Scientist: The target is halocyanin from Halobacteria: MGFAGCLGDDEIEGGTYGDWFRGANNFEGTVDRTGESEVVVEVGSGNGLSYDPAAVRISIGTTVVWDWTGIGGRHDVVELDGAFESELYLEEGRHFTHTFEEPGVYKYVCTPHRTSGMKGAVQVVE

The starting minibinder is: QYYPRMNRLIERAYERHPDKVRYYYSGNGVYFYYDGDFFFQEYNEDDDDYFYDDFKRWLRKLGLL

Predicted structure:
Amino acid sequence: MGFAGCLGDDEIEGGTYGDWFRGANNFEGTVDRTGESEVVVEVGSGNGLSYDPAAVRISIGTTVVWDWTGIGGRHDVVELDGAFESELYLEEGRHFTHTFEEPGVYKYVCTPHRTSGMKGAVQVVE
Amino acid sequence: QYYPRMNRLIERAYERHPDKVRYYYSGNGVYFYYDGDFFFQEYNEDDDDYFYDDFKRWLRKLGLL
Repeated sequence: MGFAGCLGDDEIEGGTYGDWFRGANNFEGTVDRTGESEVVVEVGSGNGLSYDPAAVRISIGTTVVWDWTGIGGRHDVVELDGAFESELYLEEGRHFTHTFEEPGVYKYVCTPHRTSGMKGAVQVVE
Repeated sequence: QYYPRMNRLIERAYERHPDKVRYYYSGNGVYFYYDGDFFFQEYNEDDDDYFYDDFKRWLRKLGLL
């Protein structure tokens, strides 16, 4: 079943993410990284309880690398529907990667800090 | 405040590691600490199982479950 992609709607309420980013620490819209083979997302950015960027748009085939800052305690990266899940890491470093092969919106959290606003998303387009 | 499922897990974690586990209830939720890391659970009106599932997942990764 072909998905035409949710191009052009990286807005606010009712858009690509619905209300997913309500209460999130670091959401300022979707950062476009389409065409890149590898994209880095910081884990523990800002006050240590954010992903940076919180939302990123990538092409099919892109590898996302999550890079821990070492700030904010132990963090993980857990997609809500089980598409990917990291372990908990305390120390800085690039501890987790995932290559996205299917278009869609992948919402994820840091499990201990979800209610503290530590949420992210990857939008994968054709 | 009273969270039966979470309280059971918290008590077990405390019994296993009383020197590293701390917890307290606040006006808007419960804070649970292990070795300086924390999990915060807000009170809310929704009976959403994601709080409990997140807590279990986190404890399992810490070796406390």

All structures and binding effects here are computed, not measured, and may be mistaken.

Scientist: Would changing the binder's Phe51 to Ser and Lys61 to Asn weaken or strengthen binding?

Colleague: Weaken it, the predictions say, with no reliable pose. Both sit in helix 2. Phe51 has no steady target contact, but Lys61 forms salt bridges with the target's Asp76 and Glu85 and hydrogen-bonds to its Ser86 backbone. Short, neutral Asn probably cannot cover that acidic patch.

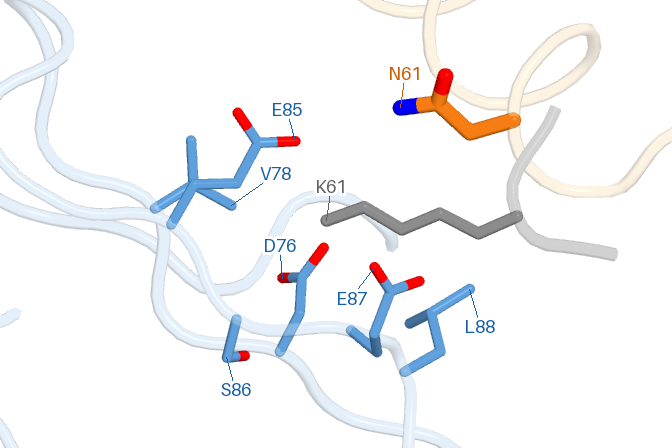
Lys61 to Asn near the target's Asp76 and Glu85, with the old side chain gray, the new orange and target residues blue. In every panel, a dashed line is a polar contact in that particular model; a bond that most other predictions lack is treated as absent in the text.

Scientist: Does Tyr34 to Leu with Phe38 to Glu bind more tightly?

Colleague: No, predicted binding is weaker and the pose uncertain. Tyr34, in strand 2, has no steady contact. Phe38, in strand 3, rests against the target's Leu49 and His113, where a negative charge may be unwelcome.

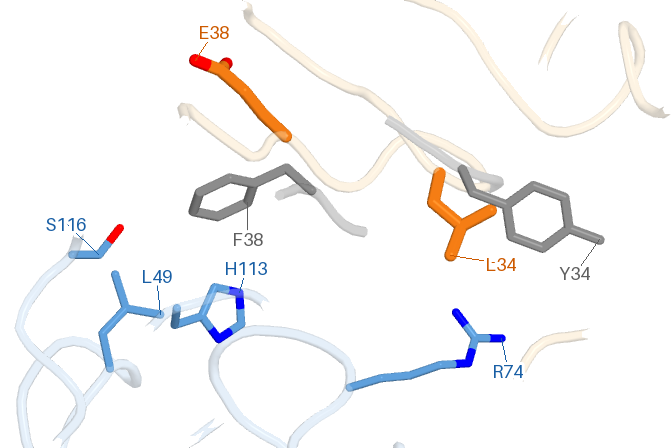
Phe38 to Glu and Tyr34 to Leu, with the target's Leu49, Arg74 and His113.

Scientist: Is Phe38 to Asn with Phe51 to Val better or worse?

Colleague: Better, as modelled, so it becomes the template. Asn38 only grazes the target's His113, and Val51 its Thr115. The binder's Arg60 also loses its salt bridge to Glu85, so the contacts don't explain the gain.

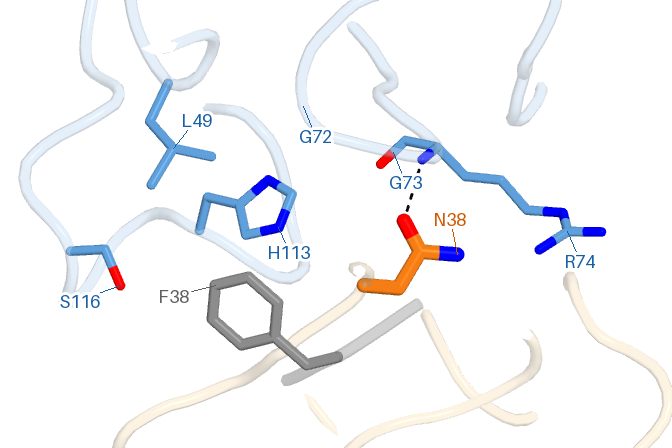
Phe38 to Asn beside the target's Leu49 and His113.

Scientist: After Phe39 to Gln and Arg57 to Phe, does binding go down?

Colleague: Yes, sharply in the prediction, with no dependable pose. Phe39, in strand 3, brushes the target's Pro112. Arg57, in helix 2, lies against its Val78 and Thr111 and pairs with Glu85, a charge pairing Phe cannot supply.

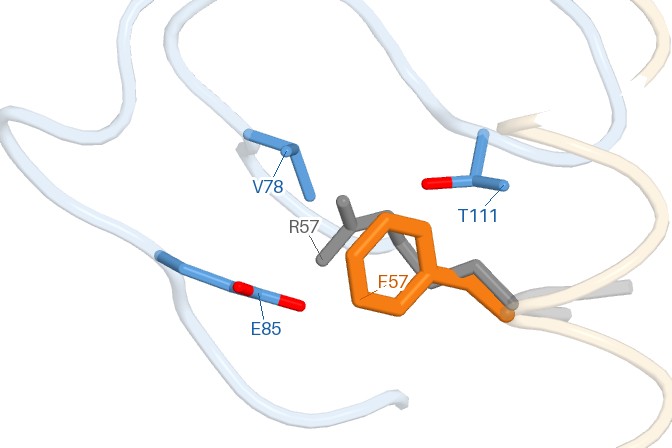
Arg57 to Phe among the target's Val78, Glu85 and Thr111.

Scientist: Is Asn38 to Tyr a gain-of-affinity replacement?

Colleague: Yes, predicted affinity improves, and this is the new template. Where Asn grazed only His113, Tyr lightly meets the target's Leu49, Pro112, His113 and Ser116. The larger ring probably covers that surface better.

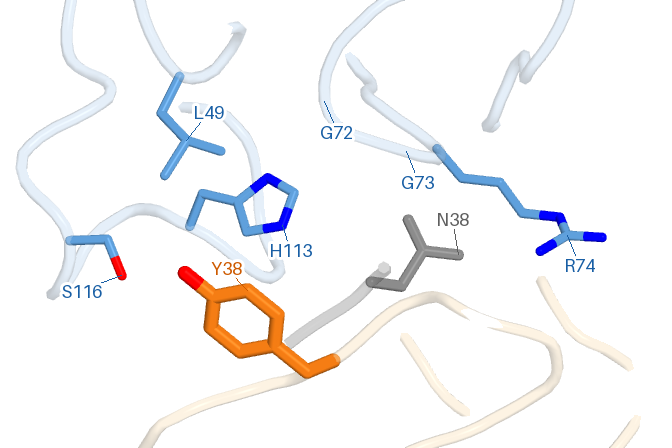
Asn38 to Tyr near the target's Leu49, His113 and Ser116.

Scientist: Would Tyr38 to Thr with Lys61 to Asn bind more weakly or more strongly?

Colleague: Much more weakly, by prediction, and without a clear pose. The mutant gives up both the ring and the charge facing the target's Asp76 and Glu85. Either loss could matter.

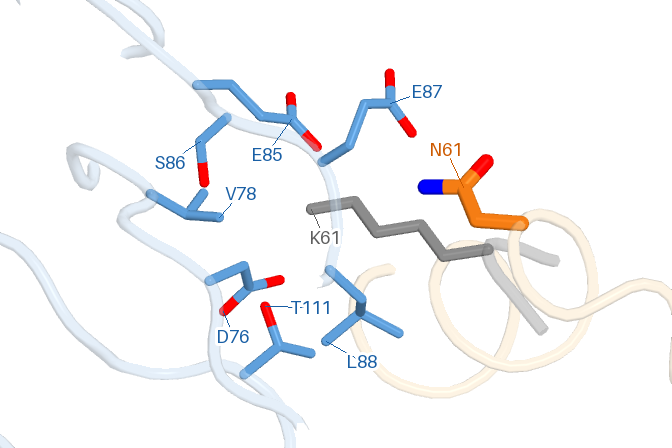
Lys61 to Asn by the target's Asp76, Glu85 and Leu88.

Scientist: Does Arg8 to Asp with Val51 to Phe tighten binding?

Colleague: No, computed binding is weaker. Position 8, in helix 1, has no steady target contact either way. Phe51 reaches the target's Thr115, which the template's Val51 doesn't steadily touch, so the contacts leave the loss unexplained.

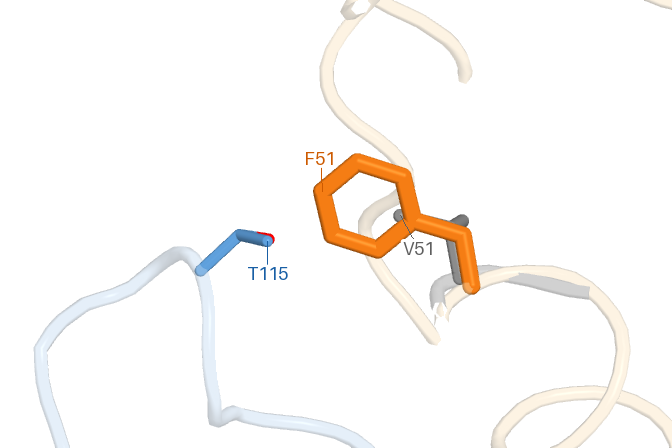
Val51 to Phe next to the target's Thr115.

Scientist: Is Asp37 to Asn with Lys61 to Arg better or worse?

Colleague: Far worse in the prediction, with the placement uncertain. Asp37, in strand 3, holds the target's Arg74 through a salt bridge and a hydrogen bond to its backbone. Asn removes that charge, while Arg61 stays positive but may fit differently.

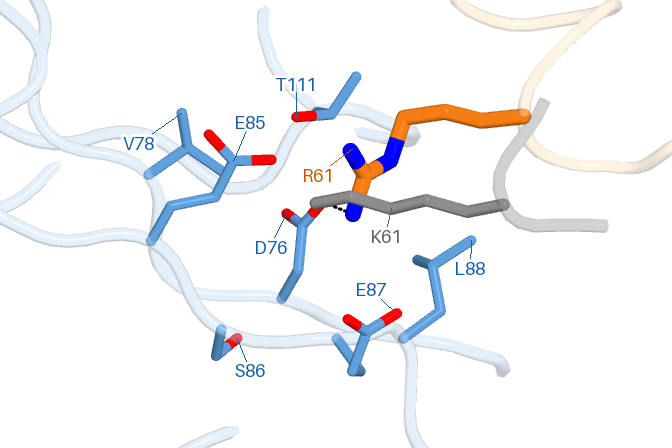
Lys61 to Arg facing the target's Asp76 and Glu85.

Scientist: Does binding fall after Asp37 to Ser and Tyr50 to Phe?

Colleague: Yes, it is predicted to fall steeply, and no convincing pose emerges. Ser cannot form the salt bridge with the target's Arg74. Tyr50, in helix 2, leans on the target's Arg114; Phe keeps its ring but drops the hydroxyl.

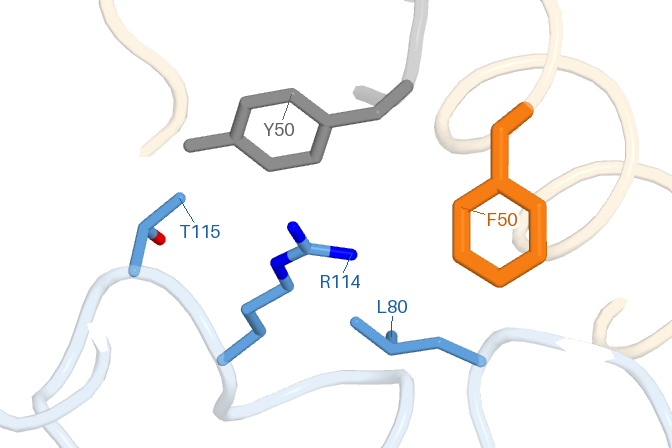
Tyr50 to Phe near the target's Arg114 and Thr115.

Scientist: Does Asp37 to Glu with Arg57 to Lys gain affinity?

Colleague: No, predicted affinity drops greatly, and the pose is unresolved. Both charges survive, so pairing with the target's Arg74 or Glu85 may also depend on side-chain length and shape.

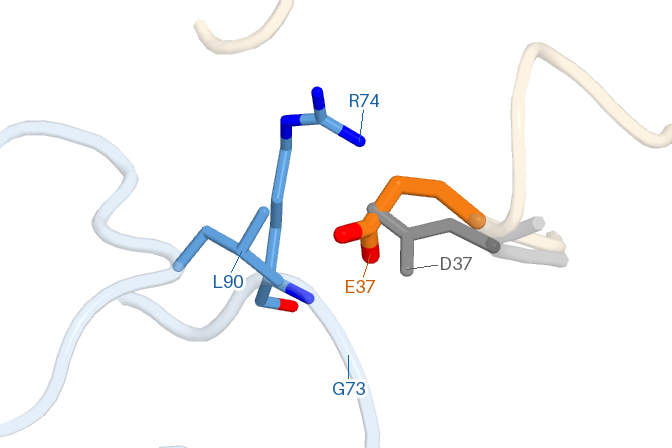
Asp37 to Glu beside the target's Gly73 and Arg74.

Scientist: Would Arg57 to His with Lys61 to Arg be weaker or stronger?

Colleague: Much weaker, as computed, with no trustworthy pose. Both original side chains pair with the target's Glu85. His is shorter and mostly neutral, and Arg has a broader tip than Lys, so either could disturb that arrangement.

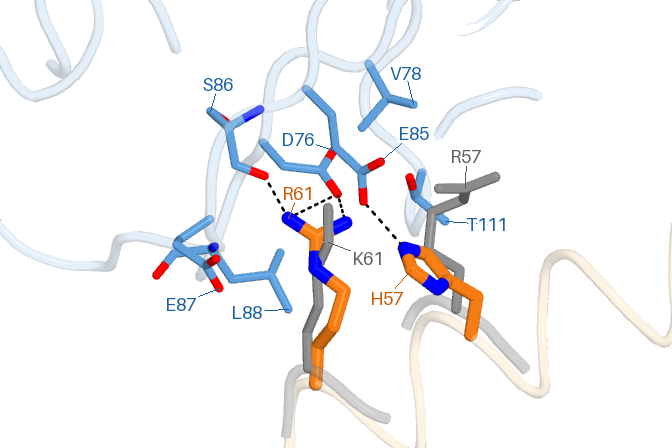
Lys61 to Arg and Arg57 to His around the target's Asp76 and Glu85.

Scientist: Does Phe39 to Leu with Arg57 to Val bind more tightly?

Colleague: No, modelled binding is weaker. Leu39 still covers the target's Pro112. Val57 keeps Thr111 but loses Val78 and the Glu85 salt bridge. That plausibly outweighs new contacts from the binder's Tyr34 to Arg74 and Tyr38 to His113.

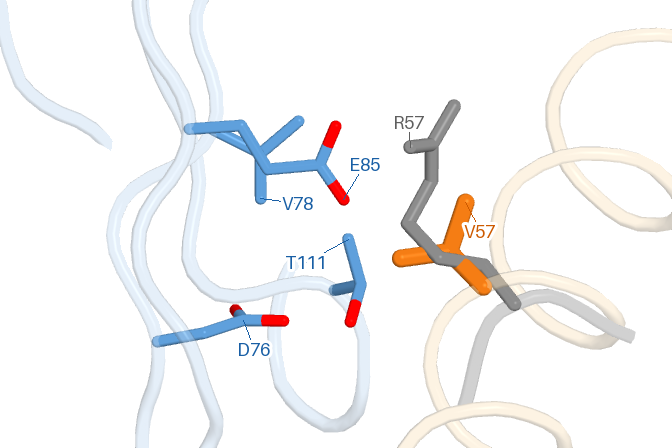
Arg57 to Val with the target's Val78, Glu85 and Thr111.

Scientist: Is Tyr33 to Phe with Leu62 to Ile better or worse?

Colleague: Better, by prediction, making it the template. Position 33, in strand 2, has no steady contact either way, and Ile62, in helix 2, touches the target's Leu88 less than Leu did. Any benefit may be indirect: the binder's Gln41 gains a hydrogen bond, and its Asp46 a salt bridge, to the target's Arg114.

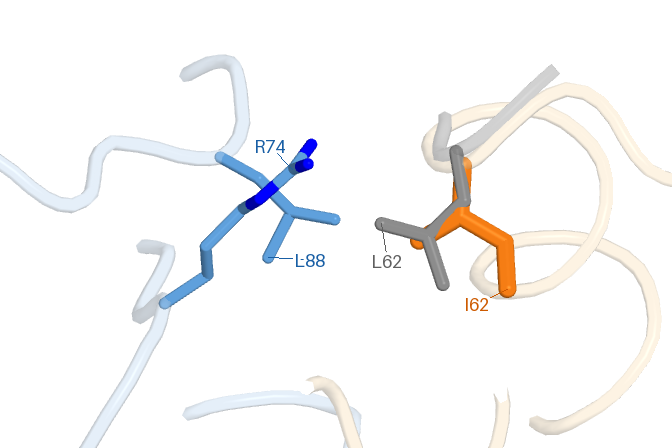
Leu62 to Ile near the target's Arg74 and Leu88.

Scientist: After Gln41 to Leu and Ile62 to Met, does binding go down?

Colleague: No, it is predicted to rise, and the template takes both replacements. Leu41, in strand 3, gives up the bond to the target's Arg114, and the binder's Phe40 loses its backbone hydrogen bonds to the target. But long, flexible Met62 nestles against the target's Arg74 and Leu88, and the binder's loop residue Asp35 gains a salt bridge and a backbone hydrogen bond with Arg74. That firmer hold may explain it.

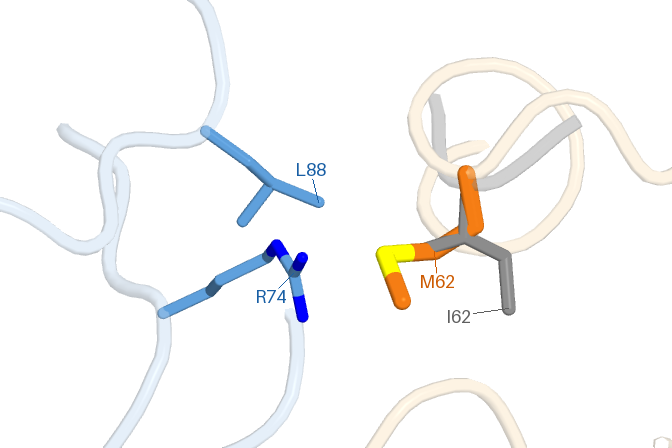
Ile62 to Met with the target's Arg74 and Leu88.

Scientist: Does Arg57 to Leu with Met62 to Trp raise affinity?

Colleague: No, computed affinity falls a long way, and the pose becomes doubtful. Leu cannot pair with the target's Glu85, and rigid Trp may crowd its Arg74 and Leu88.

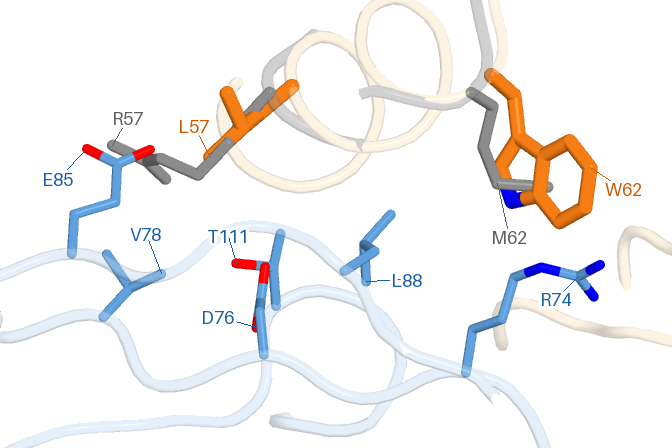
Arg57 to Leu and Met62 to Trp, with the target's Arg74, Glu85 and Leu88.

Scientist: Would Glu45 to Tyr with Trp58 to Phe be weaker or stronger?

Colleague: Far weaker, the predictions indicate. Position 45, in a loop, has no steady contact before or after. In helix 2, Phe58 meets the target's Leu88 and Pro112 just as Trp did. The smaller ring might cover them less well, but the contacts don't account for the drop.

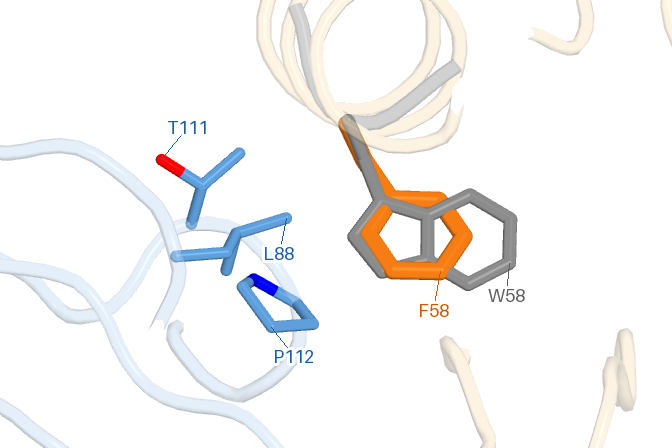
Trp58 to Phe against the target's Leu88 and Pro112.

Scientist: Does Glu42 to Asn with Glu45 to Tyr bind more tightly?

Colleague: No, predicted binding is far weaker. Glu42, in strand 3, only skims the target's Thr115, whereas Asn42 and Tyr45 both settle against it, so added contact is not enough. Tyr45 appears in two much weaker mutants, making it suspect, though it is never tested alone.

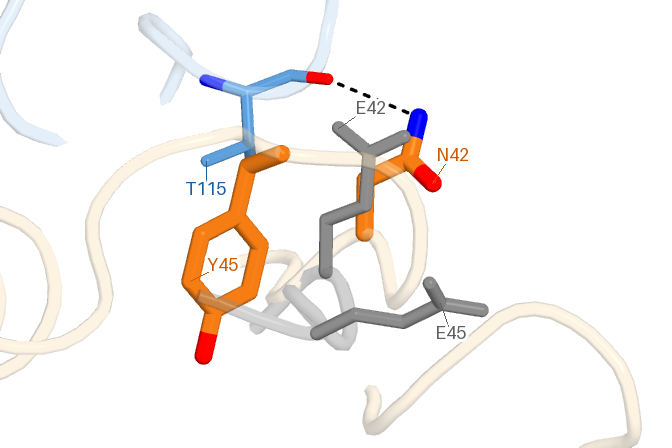
Glu42 to Asn and Glu45 to Tyr by the target's Thr115.

Scientist: Which design is best overall?

Colleague: The template carrying Phe33, Tyr38, Leu41, Val51 and Met62. It is predicted to bind far better than the start, with a confidently modelled interface.

Its sequence is: QYYPRMNRLIERAYERHPDKVRYYYSGNGVYFFYDGDYFFLEYNEDDDDYVYDDFKRWLRKMGLL

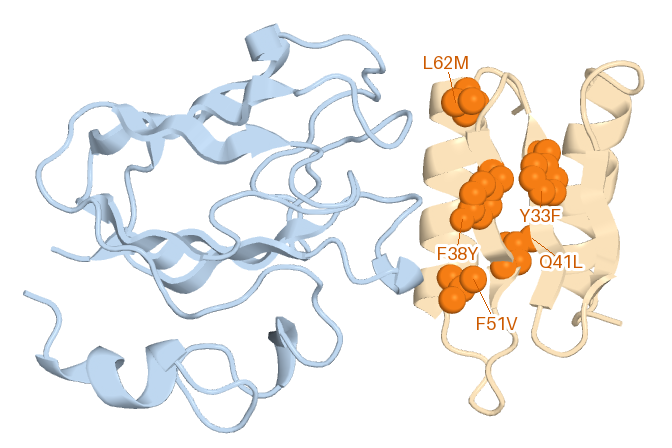
The final complex, with the target pale blue, the binder pale orange and side chains that differ from the start as orange spheres.

Scientist: What does this target want from a binder?

Colleague: The predictions favor precisely placed charges around a nonpolar patch. The binder's Asp35 and Asp37 hold the target's Arg74, and its Asp54 and Tyr50 engage Arg114. Arg57 pairs with the target's Glu85, and Lys61 with both Asp76 and Glu85. Aromatic Phe39 and Trp58 cover the target's Thr111, Pro112 and Leu88, while flexible Met62 spans Leu88 and Arg74. At binder position 38, Tyr is favored over Asn, the only isolated comparison, although it has no steady contact in the final model.

The predictions argue against replacing Asp37, Arg57 or Lys61, even with the same charge, and against trading Glu45 for Tyr. Those replacements all come in pairs, so individual blame remains an inference.